User: This nanobody is designed against an Actinomycetes protein containing an Activator of Hsp90 ATPase homologue 1/2-like C-terminal domain. How does the starting design sit?

Target: MPHPFEIREDITVEATPDQVWEAIATGPGISSWFLGRTEVEPAEGGRVRIEMPDWSSEATVTAWKPGRHFAYREDENPDGTFMALEYHVEGNGSSTVVRFVHSGFLGDDWEDEYDALTQGDRMYLEKLGVYLKHFAGRTATFTLFETRENIPRERAWNALRTVTGLGETVSVGDKARITVDGLAPAEGVIDFARLPHWVGVTTDDGFYAFMHAQDSVVIEYSGFGDVDGPAIERAWQSWLTTTFA

Starting nanobody: QVQLVESGGGLVQAGGSLRLSCAASRRGFSILSMAWFRQAPGKEREFVAKIRWISDSTTYGDSVKGRFTISRDKGKNTVYLQMDSLKPEDTAVYYCAARMRPYGGPLGKRRDYWGQGTQVTVSS

Structure prediction before any mutation:
Amino acid sequence: MPHPFEIREDITVEATPDQVWEAIATGPGISSWFLGRTEVEPAEGGRVRIEMPDWSSEATVTAWKPGRHFAYREDENPDGTFMALEYHVEGNGSSTVVRFVHSGFLGDDWEDEYDALTQGDRMYLEKLGVYLKHFAGRTATFTLFETRENIPRERAWNALRTVTGLGETVSVGDKARITVDGLAPAEGVIDFARLPHWVGVTTDDGFYAFMHAQDSVVIEYSGFGDVDGPAIERAWQSWLTTTFA
Amino acid sequence: QVQLVESGGGLVQAGGSLRLSCAASRRGFSILSMAWFRQAPGKEREFVAKIRWISDSTTYGDSVKGRFTISRDKGKNTVYLQMDSLKPEDTAVYYCAARMRPYGGPLGKRRDYWGQGTQVTVSS
């Protein structure tokens, strides 16, 4: 019935171990690059709560070694399934290795789910890297998560390349120019890319992840400072509706 | 918000056929699988058929194997149940179910959603 799984990913980030710890093990830090609003009680046995508009998750801290090791495990579902995340922080000075383990038990259809989780984990670790590189120590003032389903990959990327000013090939360091109705044009730089999966664009005010996953267009944004969150939300909702009508 | 809407039920003679449909709305969620269950009066809900959304792999309950076919149209977010060689024992309310996960990363619990059901009656 439940099927065990484990995903391991390592990244090296241009940040101190303390900056990494603040980003991965505090509510404000996690909330700035990860999905949703997160609260963390900083102790083994403490609670972790993740809130989204349409769902939430609760978990228990299973390892708490400040600056080095943070792990938590979701409350088990009645069918015995659950997921757990674990971070090990290793390094000195301004370069730190983050070892990430995502594990637990999946249901009967675990293979399809495992593939999706692997891609999601890689994307979110890229976001962690961007956050630490450009916004470390700051807390996002606005976050965006918008989707549009049933869009074939080619149509999705044709549209996404147009709205970001990107060409057929994309390299880290390339310039981007985001032009969406309702917002001033924003200059940006590509900080990560793995086509046909995702592209990350960093602007002065925050960073985007543009994705195509499981026949869906997904747009995520973390904004810092005095960004106009409602205007950003309206613009991207309208763009998705109009572009893929 | 997730909604599942079944259609295609009705009255049919034994030996006949019906095709059920279930359309899903799923903004912000990924479909992992869709399934059909049925419940006859006085009985427990019974598994009928399941289809995995990405791989198109199918599984059937023993009582319907060889007579029923599940399929899907990803573009319409719709699952179908083609029911052939119907028997009076197939009389039941048929429920569509979907297992889904929120988009957006390494967490977010799987959830099961159910339709309202559609009546199938097979007369002798």

Reply: The binder's CDR3 lays P106 and L107 against a largely hydrophobic patch including target F34, Y72 and L85, while its Y103 meets target F145. Binder R101 and R110 form salt bridges with target E113, as does CDR2's R52 with target D109 and E111. CDR1 runs past target T147, E149 and Q214.

Every structure and binding outcome here is computed, not measured. Numbering is sequential along each chain, with no antibody scheme. Each step mutates the template, meaning the best binder so far.

User: What do F29L and R101F do?

Reply: The calculation has no real preference, so the template stays. In CDR1, L29 only grazes target W55. In CDR3, F101 gives up the salt bridge to target E113 and rests against target A116, which suggests that this charge pair is replaceable.

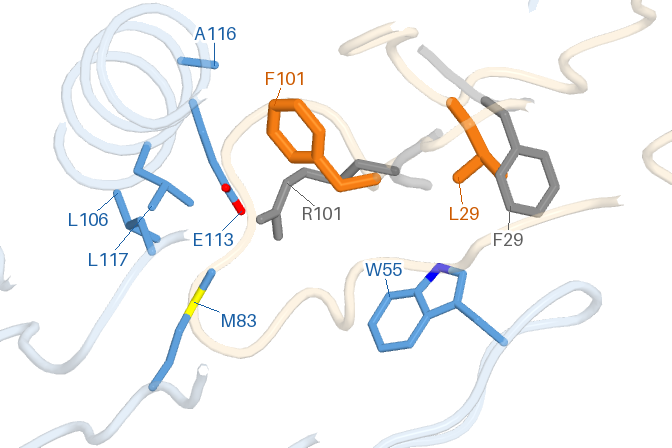
R101F and F29L near target W55, E113 and A116, with old side chains gray, new ones orange and target residues blue. Only one of the repeated predictions is pictured each time, with dashes for its possible hydrogen bonds; only those that persist from model to model count as bonds in the text.

User: And R101T, Y103F and P106R, all in CDR3?

Reply: Another tie, and none is kept. T101 hydrogen-bonds to target E113. F103 lacks the hydroxyl that bonded to target S216, but lies against target F145, A213 and V218. R106 retains target F34 while losing proline's other partners. Gains and losses may cancel.

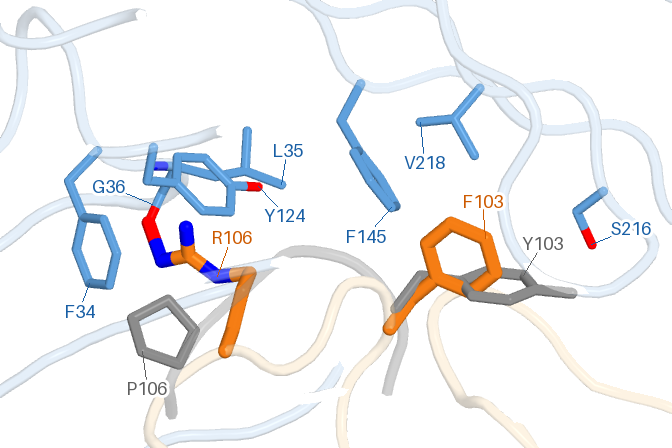
P106R and Y103F beside target F34, Y124, F145 and V218.

User: What about R26Q with R27N?

Reply: The calculation strongly disfavors the pair, and it is dropped. Both CDR1 arginines lay against target E149; without them, the binder cannot be placed reliably. Losing positive charge beside an acidic surface is a plausible cause, though neither mutation is tested alone.

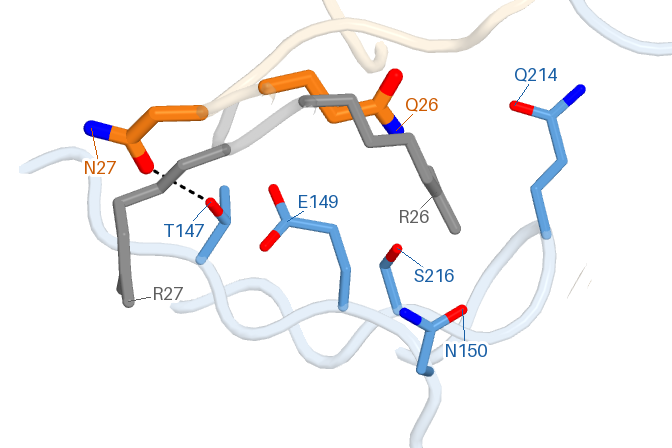
R26Q and R27N near target T147, E149 and Q214.

User: How do G28S, D56G and P106M fare?

Reply: They are favored by the calculation and all enter the template. M106 keeps proline's backbone hydrogen bond to target H102 and its contacts with target F34 and Y124, while reaching target F100 and D121. A flexible, nonpolar chain plausibly suits this aromatic pocket. S28 trades backbone bonds with target T147 and E149 for bonds to target D54. Position 56, in CDR2, has no lasting contact either way. The credit cannot be divided.

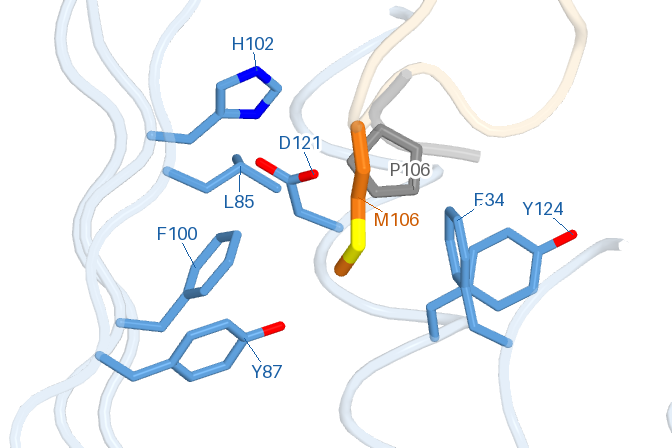
P106M among target F34, F100, H102, D121 and Y124.

User: What happens with S28G and Y103F?

Reply: The result is level, leaving the template unchanged. G28 releases target D54 and regains a backbone bond to target E149. F103 meets target F145 and V218 just as the tyrosine does, so neither hydroxyl looks essential.

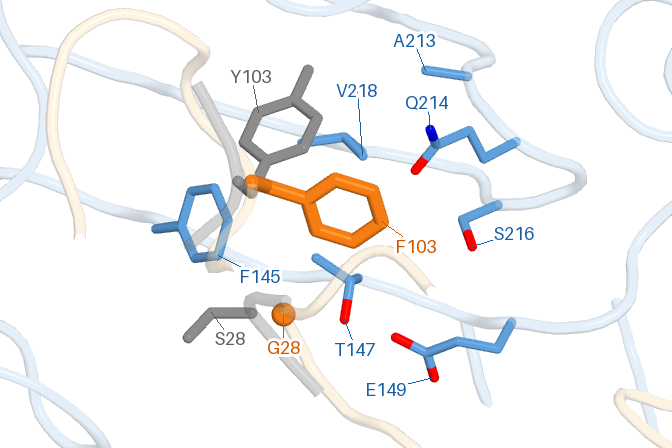
Y103F and S28G near target F145, E149 and V218.

User: And G105L with M106H?

Reply: These are heavily disfavored and discarded, with no trustworthy placement for the binder. In the template, G105 sits lightly against target M83, H102 and L117, where leucine may lack room. Histidine also puts a rigid, polar ring in methionine's pocket. Either could be responsible.

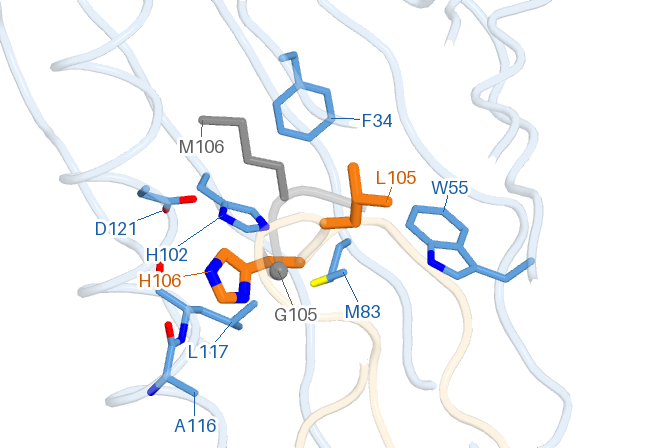
M106H and G105L laid onto the template's pose, near target F34, M83, H102 and L117.

User: What comes of L32N, R101N and G104I?

Reply: The calculation disfavors them by a wide margin, so the template stands. In CDR1, N32 loses leucine's contact with target E113. N101 gives up arginine's salt bridge there, along with its contacts with target M83 and L117. I104 presses against target Y124, which glycine only brushed. Other replacements at 101 were tolerated, so the lost charge alone is an unlikely explanation; thinner packing or a crowded loop may matter.

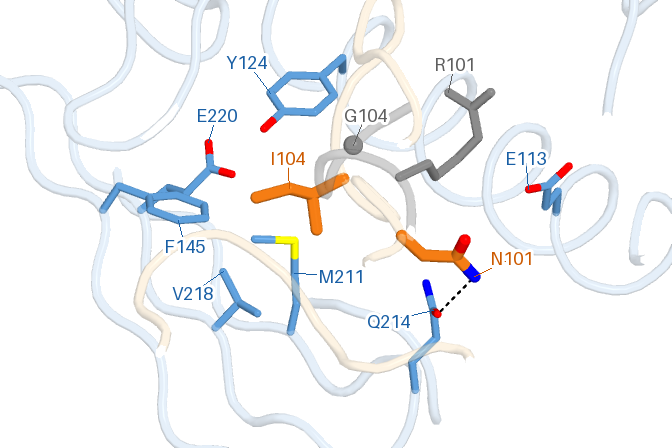
G104I and R101N near target E113, Y124 and Q214.

User: How about S28H, S30Q and I31Q in CDR1?

Reply: They make no appreciable difference and are left behind. H28 bonds to target D54, F145 and T147, and Q30 to target Q214. However, Q31 loses the backbone bond to that same glutamine, and binder R26 loses hydrogen bonds too. The polar network seems to be rearranged without improving.

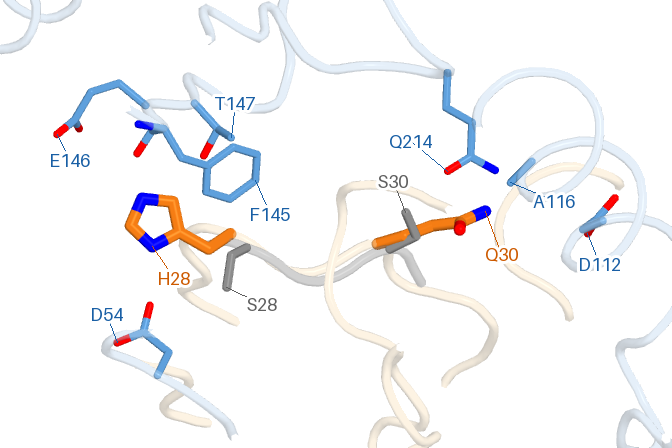
S28H and S30Q near target D54, F145, T147 and Q214.

User: What do S30I, R101I and Y103F give?

Reply: The calculation favors this set, which becomes the template. I30 settles against target Q214, which serine hardly reached. I101 stays against target E113 without a salt bridge. F103 adds target Y124 and M211 to F145 and V218, a nonpolar setting suited to a plain ring. Y103F appeared in earlier ties, so the gain may depend on the isoleucines or on the combination.

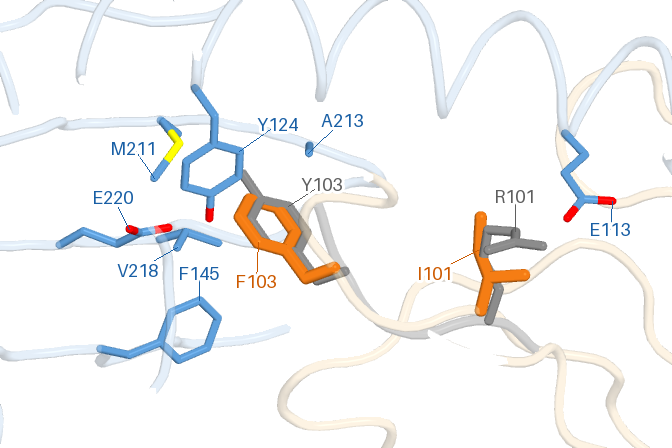
Y103F and R101I near target E113, Y124, F145, M211 and V218.

User: And L32E, I54F and L107G?

Reply: All are set aside, as the calculation sharply disfavors them. G107 abandons leucine's contacts with target I50, A59, Y72 and L85, probably leaving a cavity. E32 brings negative charge close to target D109 and E113. In CDR2, F54 lies against target Q214, whereas isoleucine met target D112. Lost packing and charge repulsion are both credible causes.

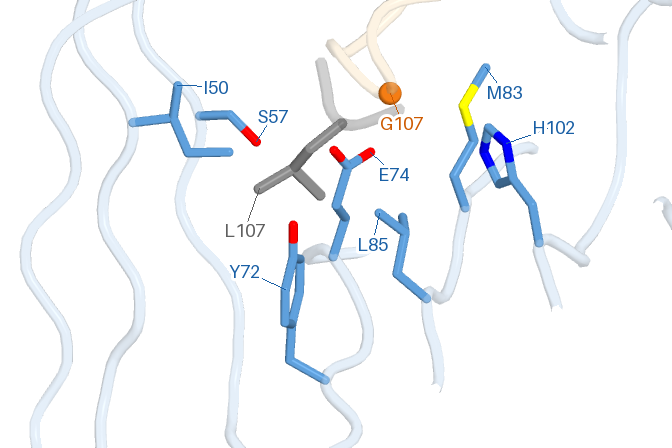
L107G beside target I50, Y72, E74 and L85.

User: What about R27T with G108S?

Reply: Predicted binding is about the same, and the template holds. T27 loses the backbone bond to target E149, but binder R26 forms a salt bridge there, perhaps compensating. In CDR3, S108 loses glycine's backbone bond to target E74. The arginine at 27 appears dispensable while R26 remains.

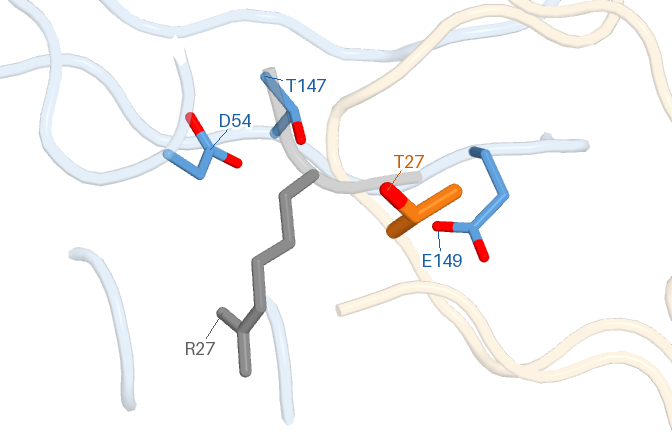
R27T near target D54, T147 and E149.

User: How do F29W and I31N do?

Reply: They are disfavored by the calculation and go no further. W29 keeps phenylalanine's contact with target W55 and adds a hydrogen bond to target D54, while N31 preserves the backbone bond to target Q214. Elsewhere, binder R26 and R111 lose bonds to target S216 and S56, respectively. The contacts at the mutated sites do not explain the decline.

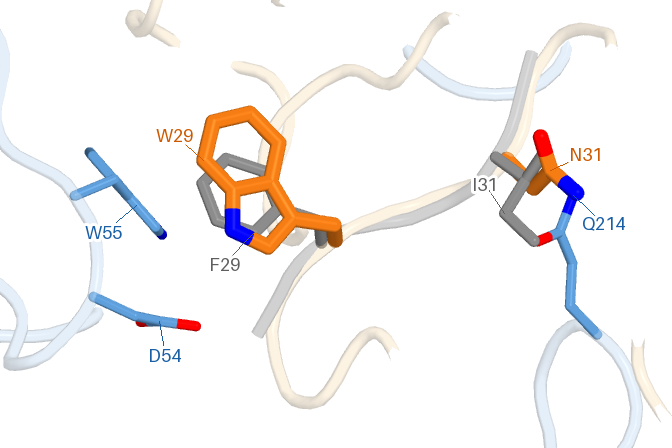
F29W and I31N near target D54, W55 and Q214.

User: And S55V with F103R?

Reply: That pair is strongly disfavored, so nothing carries forward. R103 touches target F145 and bonds to target S216, but loses the ring's contacts with target Y124, M211 and V218. CDR2's position 55 goes from faint contact with target D112 to none. A charge in the ring's hydrophobic site seems the likelier problem.

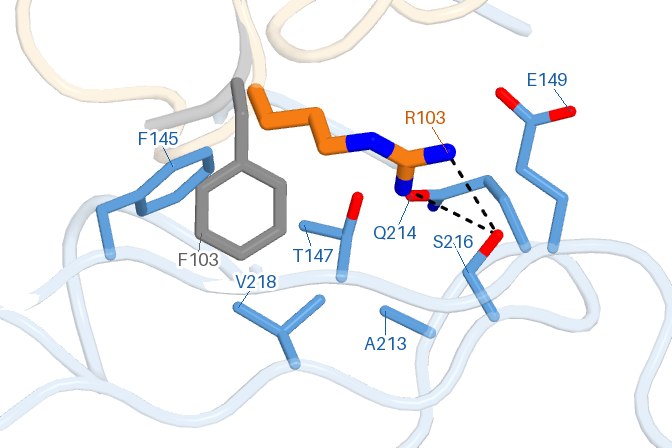
F103R near target F145, S216 and V218.

User: What follows from W53F and R110T?

Reply: The calculation is indifferent, and the template remains. Either ring at CDR2's position 53 only skims target D112 and Q214. In CDR3, T110 forfeits the salt bridge to target D79, another charge pair that seems expendable.

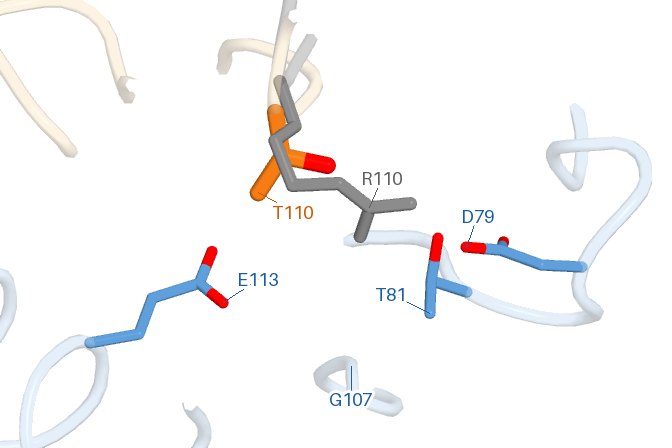
R110T near target D79, T81 and E113.

User: What about R52K, F103P and R111Y?

Reply: The calculation disfavors them severely, and they are not adopted. The binder shifts position. K52 pairs with target D112 in place of D109 and E111. P103 keeps target F145 and V218 but loses Y124 and M211. In CDR3, Y111 retains the bond to target S56's backbone and adds contact with target W55. Losing the aromatic ring may again matter, although the shift obscures each mutation's share.

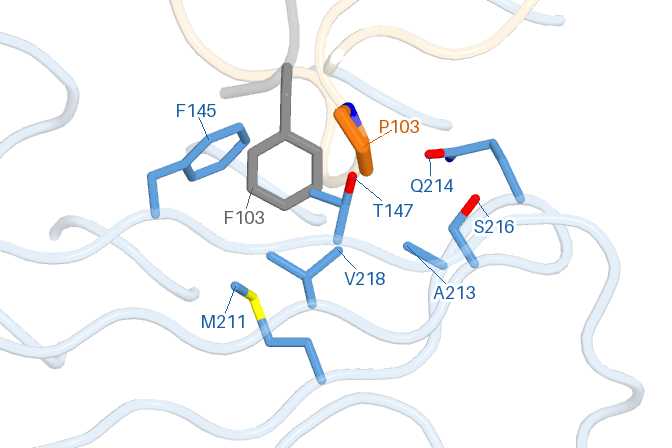
F103P near target F145, M211 and V218.

User: How do I30V and R111Q compare?

Reply: They are disfavored, which leaves the template in place. The shorter V30 still meets target Q214, but Q111 loses arginine's hydrogen bond to target S56's backbone. Binder F103 also slips away from target Y124. Either loss could contribute.

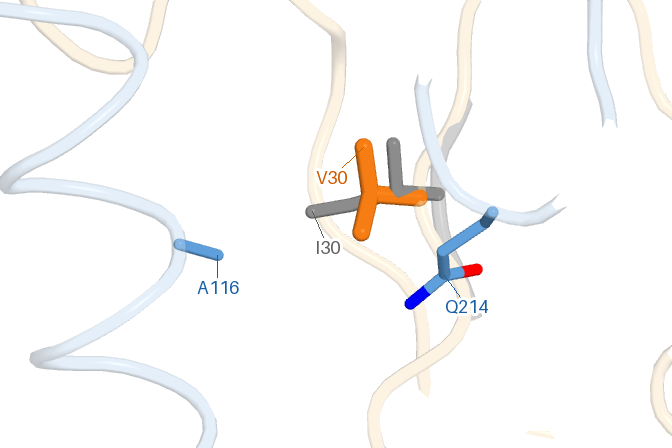
I30V near target A116 and Q214.

User: And S28G with I54T?

Reply: This pair is favored by the calculation and joins the template. G28 gives up serine's bonds to target D54 and W55, while binder F29 now rests against target D54. T54 leaves target D112, which gains contact with binder L32 and a salt bridge with binder R52. The smaller residues may let their neighbors settle, though neither mutation is isolated.

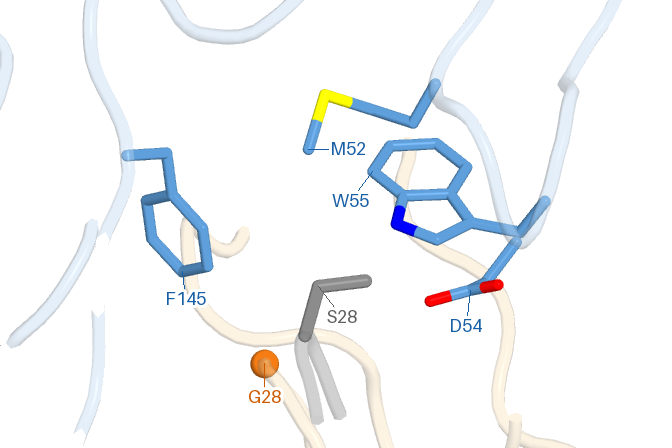
S28G near target D54, W55 and F145.

User: Which design comes out best overall?

Reply: The template from that step, which the calculation favors greatly over the start, with a confidently predicted interface. It carries S30I, I54T, D56G, R101I, Y103F and P106M, and position 28 is glycine again.

Final nanobody: QVQLVESGGGLVQAGGSLRLSCAASRRGFIILSMAWFRQAPGKEREFVAKIRWTSGSTTYGDSVKGRFTISRDKGKNTVYLQMDSLKPEDTAVYYCAARMIPFGGMLGKRRDYWGQGTQVTVSS

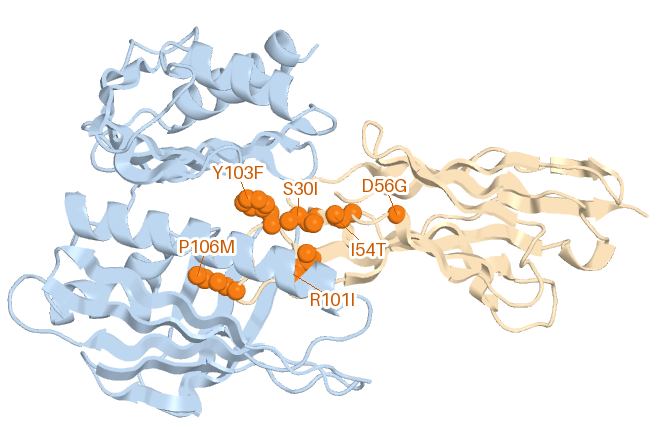
The whole final complex, with the target pale blue, the binder pale orange and side chains that differ from the start as orange spheres.

User: So what does this target want from a binder?

Reply: The predictions favor a hydrophobic CDR3 core. Binder position 103 suits an aromatic ring against target Y124, F145, M211 and V218. Methionine at 106 fits among target W33, F34, L85 and F100, and leucine at 107 against target I50, Y72 and L85. Isoleucine serves at binder 101, beside target E113 and L117, and at binder 30, beside target Q214.

Around that core, the favored designs keep binder R52 facing target D109, E111 and D112, with binder L32 nearby. They also keep binder R26 by target E149, and binder R111 bonded to target S56's backbone. Not every salt bridge seems necessary, since those from binder 101 and 110 can go with little predicted cost.

The predictions argue against arginine or proline at binder 103, bulk at the 104 and 105 glycines, glycine at 107, an acid at 32, and removing both CDR1 arginines. Each was tested in combination, so these are cautions inferred from groups of mutations.